The binder covered a largely hydrophobic patch of strands and loops on the molybdopterin synthase sulfur carrier subunit from Planctomycetota, with two acidic side chains on one side and the target's C-terminal strand on the other.

Target sequence: MRVEVLLFGPLADAAGRDSLSVNTDATQPTARDVLDALTQAQPAMRSMLTACRLAVNHAFADDATLIRAGDEVAVIGLVSGG

Starting minibinder, 63 residues: QFVSEEEIRRIERQIIRLMIERKRARKRGASPEEIERLKRKIEALVELHSRVNPGVRFPGALQ

Structure prediction before any mutation:
């Protein structure tokens, strides 16, 4: 399954683009699968991605959340700690 | 200053929606005024979120 992932802030700057399409082998990939595919496609972003969450249809998703065709997918920086 | 978890999630959904809306507005060539208006809305919600959910931040939300 091909998933277009919207990128924001430092991730968009590092990729030089506003979105990135990633491929997964799964028919119904999870949010974790998409994040892993993004890391594999852009290894230089790996450290930044540890401080991000996937958002699916405007809501932060758990790792197990299934991604369906037509879902709106974004990677949003979200950092706790202070 | 007690705010429910549901209210916090609602604020987060609004931030995410506006971030995407702003990105799409830029892509379609919206006016600088519209882009700035969306940025100000995001700024206000991020500030509200930081008050009600301290210690959690949205790096890059305004870029």

Every structure and effect on binding described here was computed, not measured. The binder's first helix lay across the patch, and a short strand near its end paired with the target's C-terminal strand. Below, substituted residues always belong to the binder, and the residues they touch to the target.

The first step put leucine in place of Ile16, a helix residue resting against the target's Ala55, His58, Ala59 and Phe60. The modelled interface deteriorated sharply. Leucine kept those neighbours and added Ile76, which the binder's Met19 ceased to touch. The site may prefer a side chain branched close to the backbone, though the contacts hardly explain so large a loss.

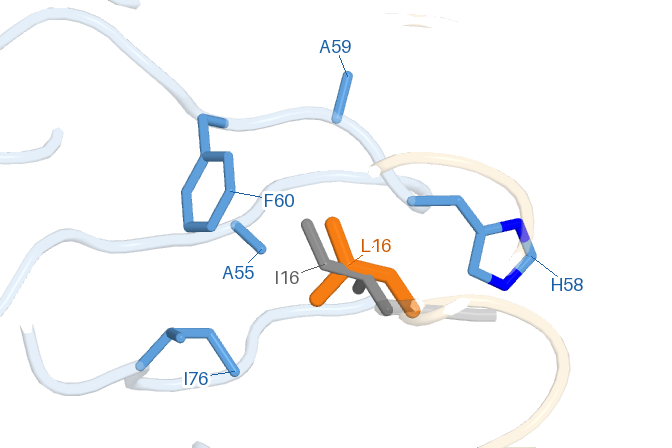
Leucine in place of Ile16 near Ala55, His58, Phe60 and Ile76, with the old side chain gray, the new one orange and target residues blue. These views use one predicted model apiece and draw its polar contacts as dashes; the text goes by what most predictions agree on, which may be fewer bonds.

Step two tried glutamine in place of Glu12, which touched Phe60, and lysine in place of Arg24, which formed a salt bridge with Glu72. The modelled interface improved, making this the running best. Both contacts survived, and the binder's Ile16 reached Ile76. A neutral amide may sit more comfortably than a carboxylate beside an aromatic ring, but neither substitution was tested alone.

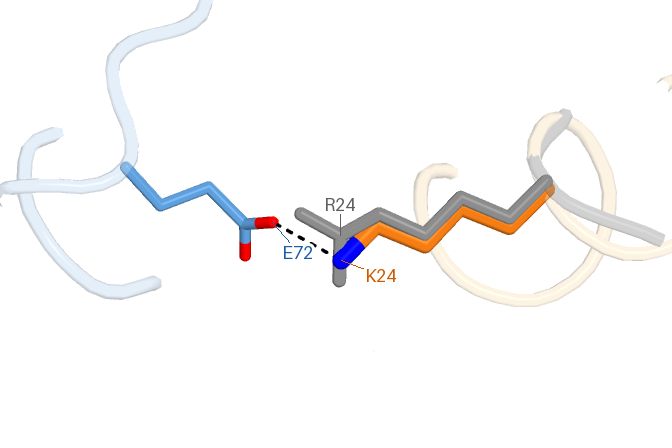
Lysine in place of Arg24, with target Glu72.

Step three combined leucine in place of Ile16, on the central patch, with tryptophan in place of Arg57, glutamine in place of Phe58 and tyrosine in place of Gln63. Arg57 had bonded backbone to backbone with Val79, Phe58 had contacted Phe60, Ile76 and Leu78, and Gln63 had touched Gly9. A large deterioration followed in the model. Trp57 took over Phe60 and Leu78, Gln58 moved to Val79, and Tyr63 had no lasting partner. Backbone bonds to Val79 and Gly81 vanished, suggesting disrupted strand pairing on top of the unfavorable leucine.

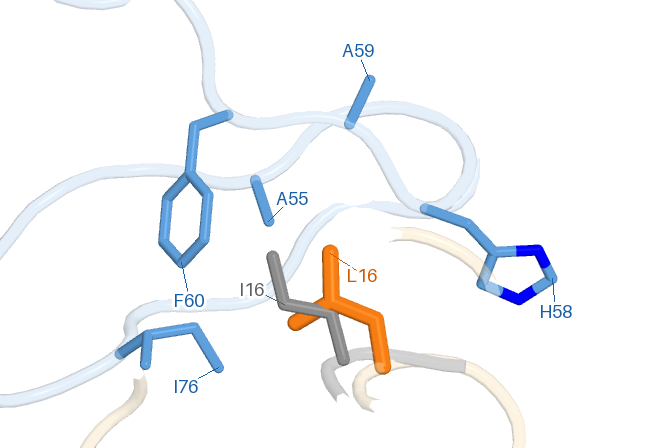
Leucine in place of Ile16, among target Ala55, His58, Ala59, Phe60 and Ile76.

Next came valine in place of Pro59, which lay against Gly77 and Val79 just beyond the binder's strand. This improved the modelled interface and was carried forward. Valine retained both contacts and added a backbone hydrogen bond with Gly77. Proline has no amide hydrogen to donate, so replacing it probably let the strand pairing extend.

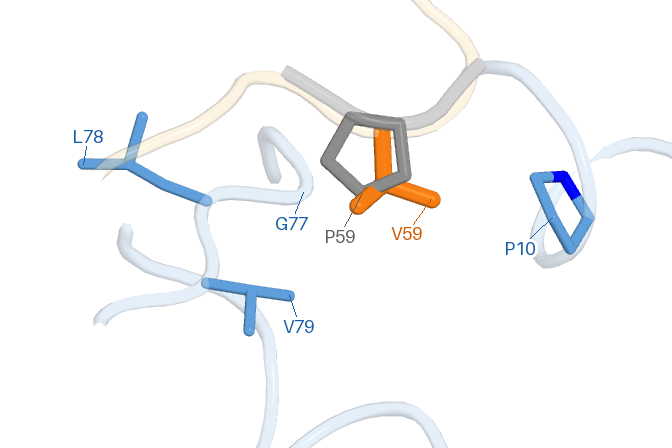
Valine in place of Pro59, beside target Gly77, Leu78 and Val79.

Step five placed glutamine in place of Arg13, alanine in place of Ile20, serine in place of Phe58 and asparagine in place of Gln63. Arg13 had touched His58 and Ala59; Ile20, Leu6, Phe8 and Glu72; Phe58, the cluster around Ile76; and Gln63, Gly9. The modelled interface deteriorated severely, and the binder could no longer be placed reliably. Shrinking two hydrophobic side chains at once was a likely cause.

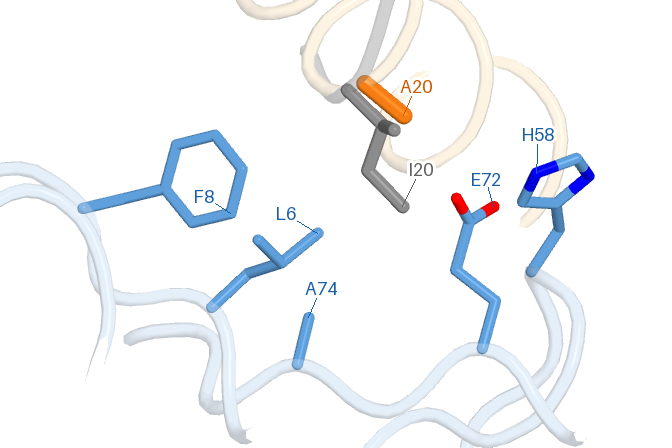
Alanine in place of Ile20, overlaid on the earlier pose near target Leu6, Phe8 and Glu72.

Step six set tyrosine in place of Arg57, the backbone partner of Val79, and glycine in place of Phe58, whose ring met Phe60, Ile76 and Leu78. The result was a steep deterioration of the modelled interface. The binder shifted: Gly58 now bonded to Val79, Tyr57 lay along Leu78 to Ser80, and the bonds to Gly77 and Gly81 were lost. The phenylalanine ring may have held the strand in register.

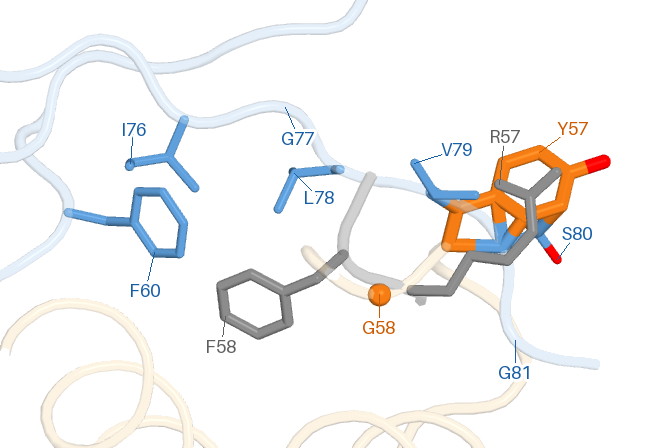
Tyrosine in place of Arg57 and glycine in place of Phe58, with target Phe60 and Ile76 through Gly81.

Glutamine in place of Lys41, a second-helix residue with no persistent target contact, made up step seven. The modelled interface was essentially unchanged, and the running best stood. Glutamine found no partner either, as might be expected away from the binding face.

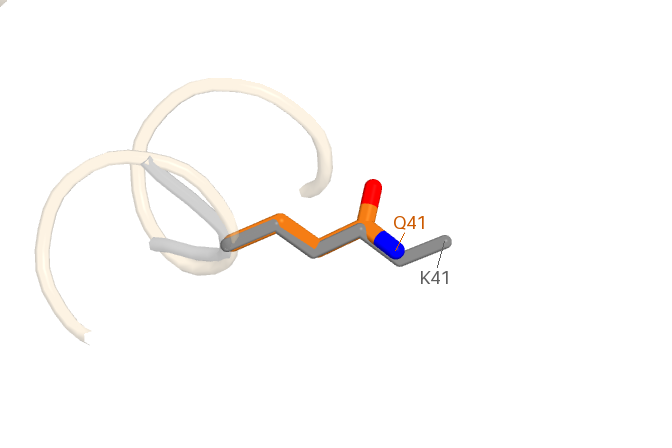
Glutamine in place of Lys41, with no target residue near enough to draw.

Step eight paired lysine in place of Arg13, which touched His58 and Ala59, with isoleucine in place of Val56, which touched Leu78. The modelled interface held about level, and neither was kept. Lysine lost Ala59 while isoleucine added Ser80, so these conservative changes may have been individually neutral or may have cancelled.

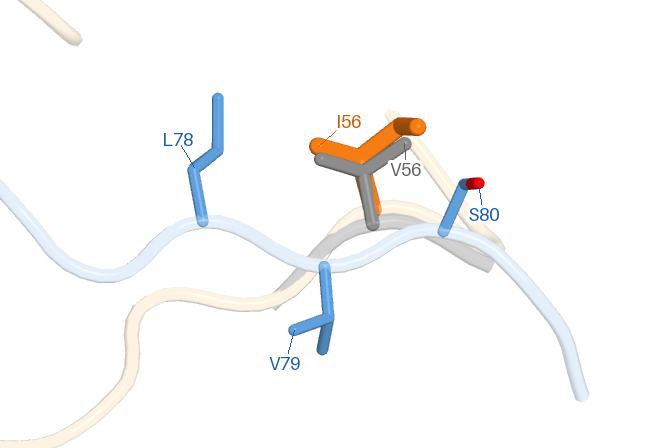
Isoleucine in place of Val56, alongside target Leu78, Val79 and Ser80.

Step nine introduced tyrosine in place of Gly60, a loop residue that only grazed Phe8, Gly9 and Pro10. It made no appreciable difference in the model, so glycine stayed. The ring reached Pro10 and Cys52, but the binder's Ile20 lost Phe8, perhaps offsetting the gain at the rim.

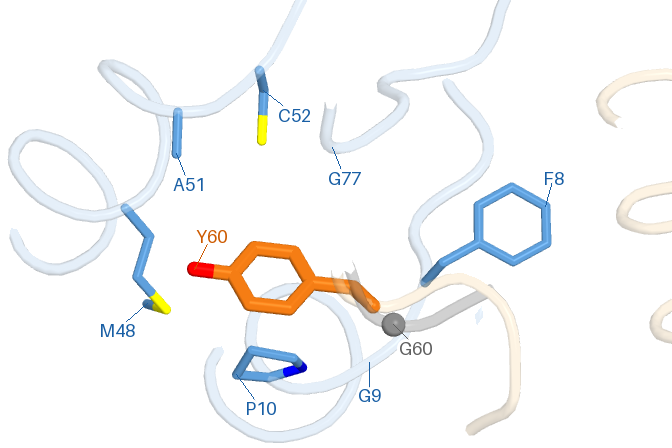
Tyrosine in place of Gly60, near target Phe8, Gly9, Pro10 and Cys52.

Step ten brought tyrosine in place of both Ile16, on the central patch, and Arg17, against His58. It also put valine in place of Arg57 and threonine in place of Val59, the backbone partners of Val79 and Gly77. The modelled interface deteriorated greatly, leaving no trustworthy arrangement of the two chains. Tyrosine may have been too bulky where even leucine had fared badly, though the other substitutions could have contributed.

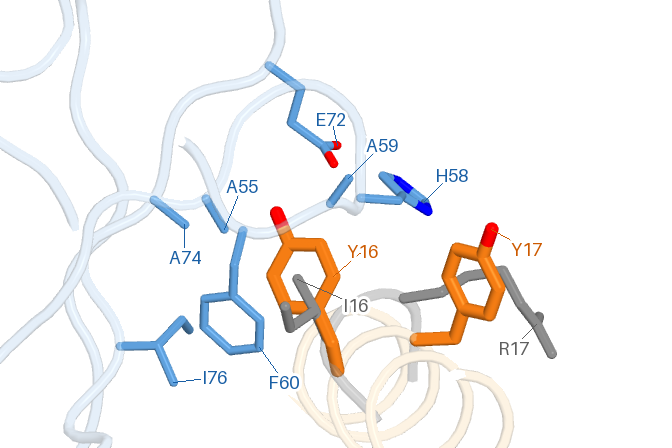
Tyrosines in place of Ile16 and Arg17, with target Ala55, His58, Phe60 and Ile76.

In step eleven, leucine went in place of both Gln12, next to Phe60, and Val56, next to Leu78. The modelled interface deteriorated badly. Each leucine kept its predecessor's partner, and the only contact lost was between the binder's Arg13 and Ala59. The contacts do not explain a decline of this size.

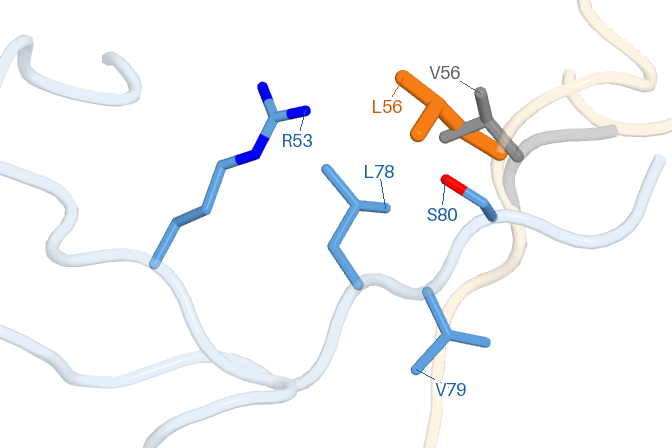
Leucine in place of Val56, near target Arg53, Leu78, Val79 and Ser80.

Step twelve used valine in place of Arg17, which touched His58, and arginine in place of Lys23, which touched Phe8, hydrogen-bonded to the Leu7 backbone and formed a salt bridge with Asp18. On balance the modelled interface stayed much the same, and the pair was not retained. Val17 still met His58. Arg23 kept Phe8 and the salt bridge, added Leu6 and moved its hydrogen bond to the Asp18 backbone. Among other shifts, the binder's Lys27 gained a bridge to Asp18 while its Lys24 lost the one to Glu72, possibly an even trade.

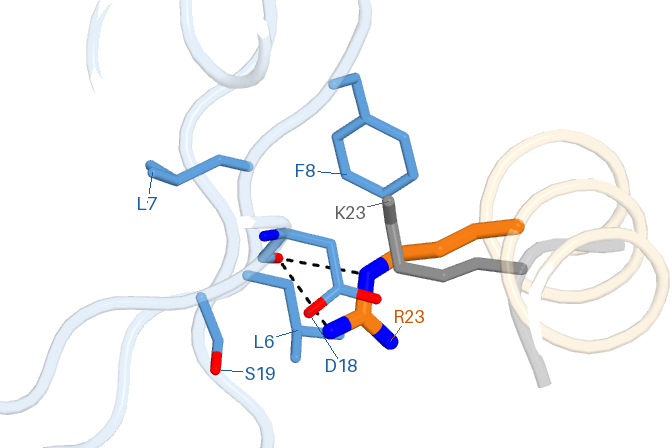
Arginine in place of Lys23, with target Leu6, Leu7, Phe8 and Asp18.

Step thirteen tested threonine in place of both Ile16, which touched Ala55, His58, Phe60 and Ile76, and Ile20, which touched Leu6, Phe8 and Glu72. The modelled interface deteriorated. Thr16 hydrogen-bonded to the His58 backbone but lost Ala55, and Thr20 touched only His58. The new polar bond apparently could not repay the lost hydrophobic packing.

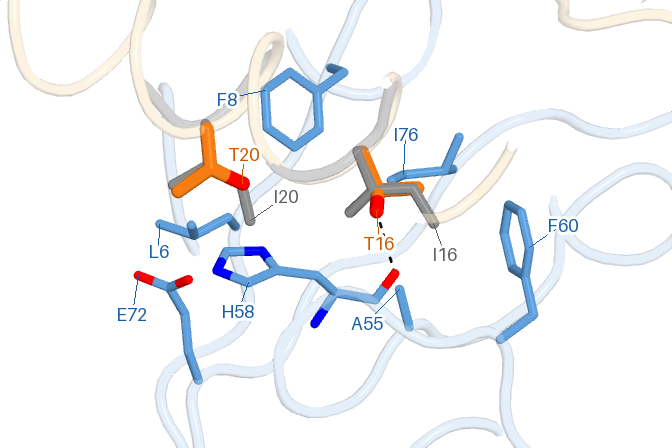
Threonines in place of Ile16 and Ile20, facing target Leu6, Phe8, Ala55, His58 and Phe60.

Step fourteen joined serine in place of Gln1, which had no stable contact, with valine in place of Ile16, on the central patch, and arginine in place of both Lys23 and Lys24, the partners of Asp18 and Glu72. The modelled interface improved, and all four entered the running best. Ser1 remained free, and Val16 kept all of isoleucine's neighbours. Arg23 and the binder's Lys27 engaged Asp18 as in step twelve, but this time position 24 held on to Glu72. Satisfying both acids may have helped, as may the smaller valine; no substitution was isolated.

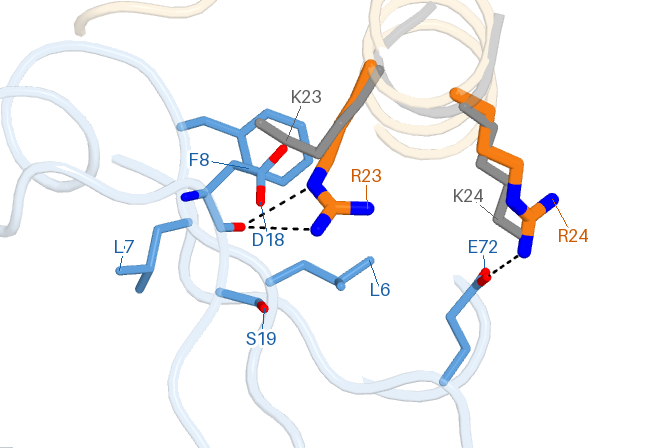
Arginines in place of Lys23 and Lys24, with target Leu6, Phe8, Asp18 and Glu72.

Step fifteen put tyrosine in place of Gln12, against Phe60, and threonine in place of Gly60, which lightly brushed Gly9 and Pro10. A severe deterioration left the model without a dependable binding geometry. The ring may have crowded the target's Phe60, or threonine may have strained a loop that had tolerated tyrosine.

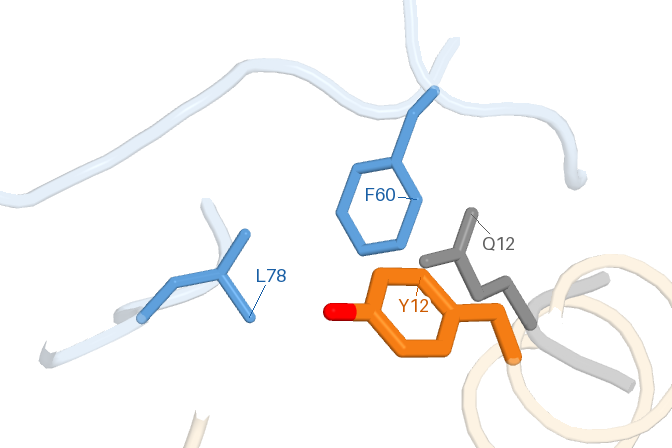
Tyrosine in place of Gln12, beside target Phe60 and Leu78.

Step sixteen tried glycine in place of Gln12 and glutamate in place of Phe58. Both old residues had touched Phe60, and Phe58 also Ile76 and Leu78. The modelled interface deteriorated drastically, and the binder's placement became uncertain. A charge in that hydrophobic site was probably costly, and glycine may also have loosened the helix.

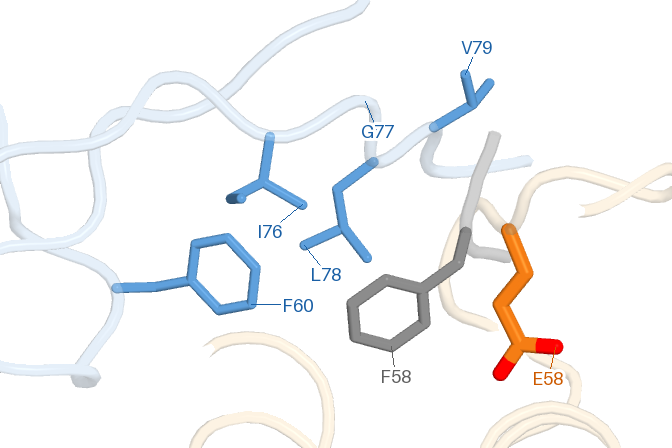
Glutamate in place of Phe58, overlaid on the earlier pose near target Phe60, Ile76 and Leu78.

The best design overall came from step fourteen. It differed from the start by Ser1, Gln12, Val16, Arg23 and Val59, position 24 having returned to arginine. Its interface was confidently predicted and greatly improved over the starting model.

Final sequence: SFVSEEEIRRIQRQIVRLMIERRRARKRGASPEEIERLKRKIEALVELHSRVNPGVRFVGALQ

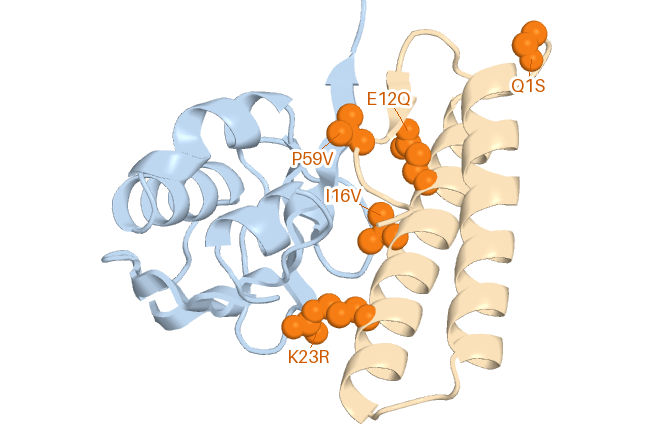
The whole final complex, with the target pale blue, the binder pale orange and side chains that differ from the start as orange spheres.

For this target, the predictions favored a binder strand with backbone bonds to Gly77, Val79 and Gly81. Valine in place of Pro59, which added the first of those bonds, was the only substitution shown to help alone. They also favored keeping the binder's Phe58 against the target's Phe60, Ile76 and Leu78: every design with a small or polar replacement deteriorated greatly, though each carried other changes.

On the helix, the predictions favored compact, beta-branched hydrophobic side chains: valine or isoleucine at 16 on the central patch, and isoleucine at 20 against the target's Leu6 and Phe8. Around them, the best model had Gln12 beside the target's Phe60, Met19 on Phe8 and Ile76, Arg23 and Lys27 on Asp18, and Arg24 on Glu72. Leucine at binder position 16 was the clearest single thing to avoid. Threonines at 16 and 20, and leucine, tyrosine or glycine at 12, were disfavored in the combinations tried, while extra bulk at binder position 60 added contacts without a predicted gain in binding.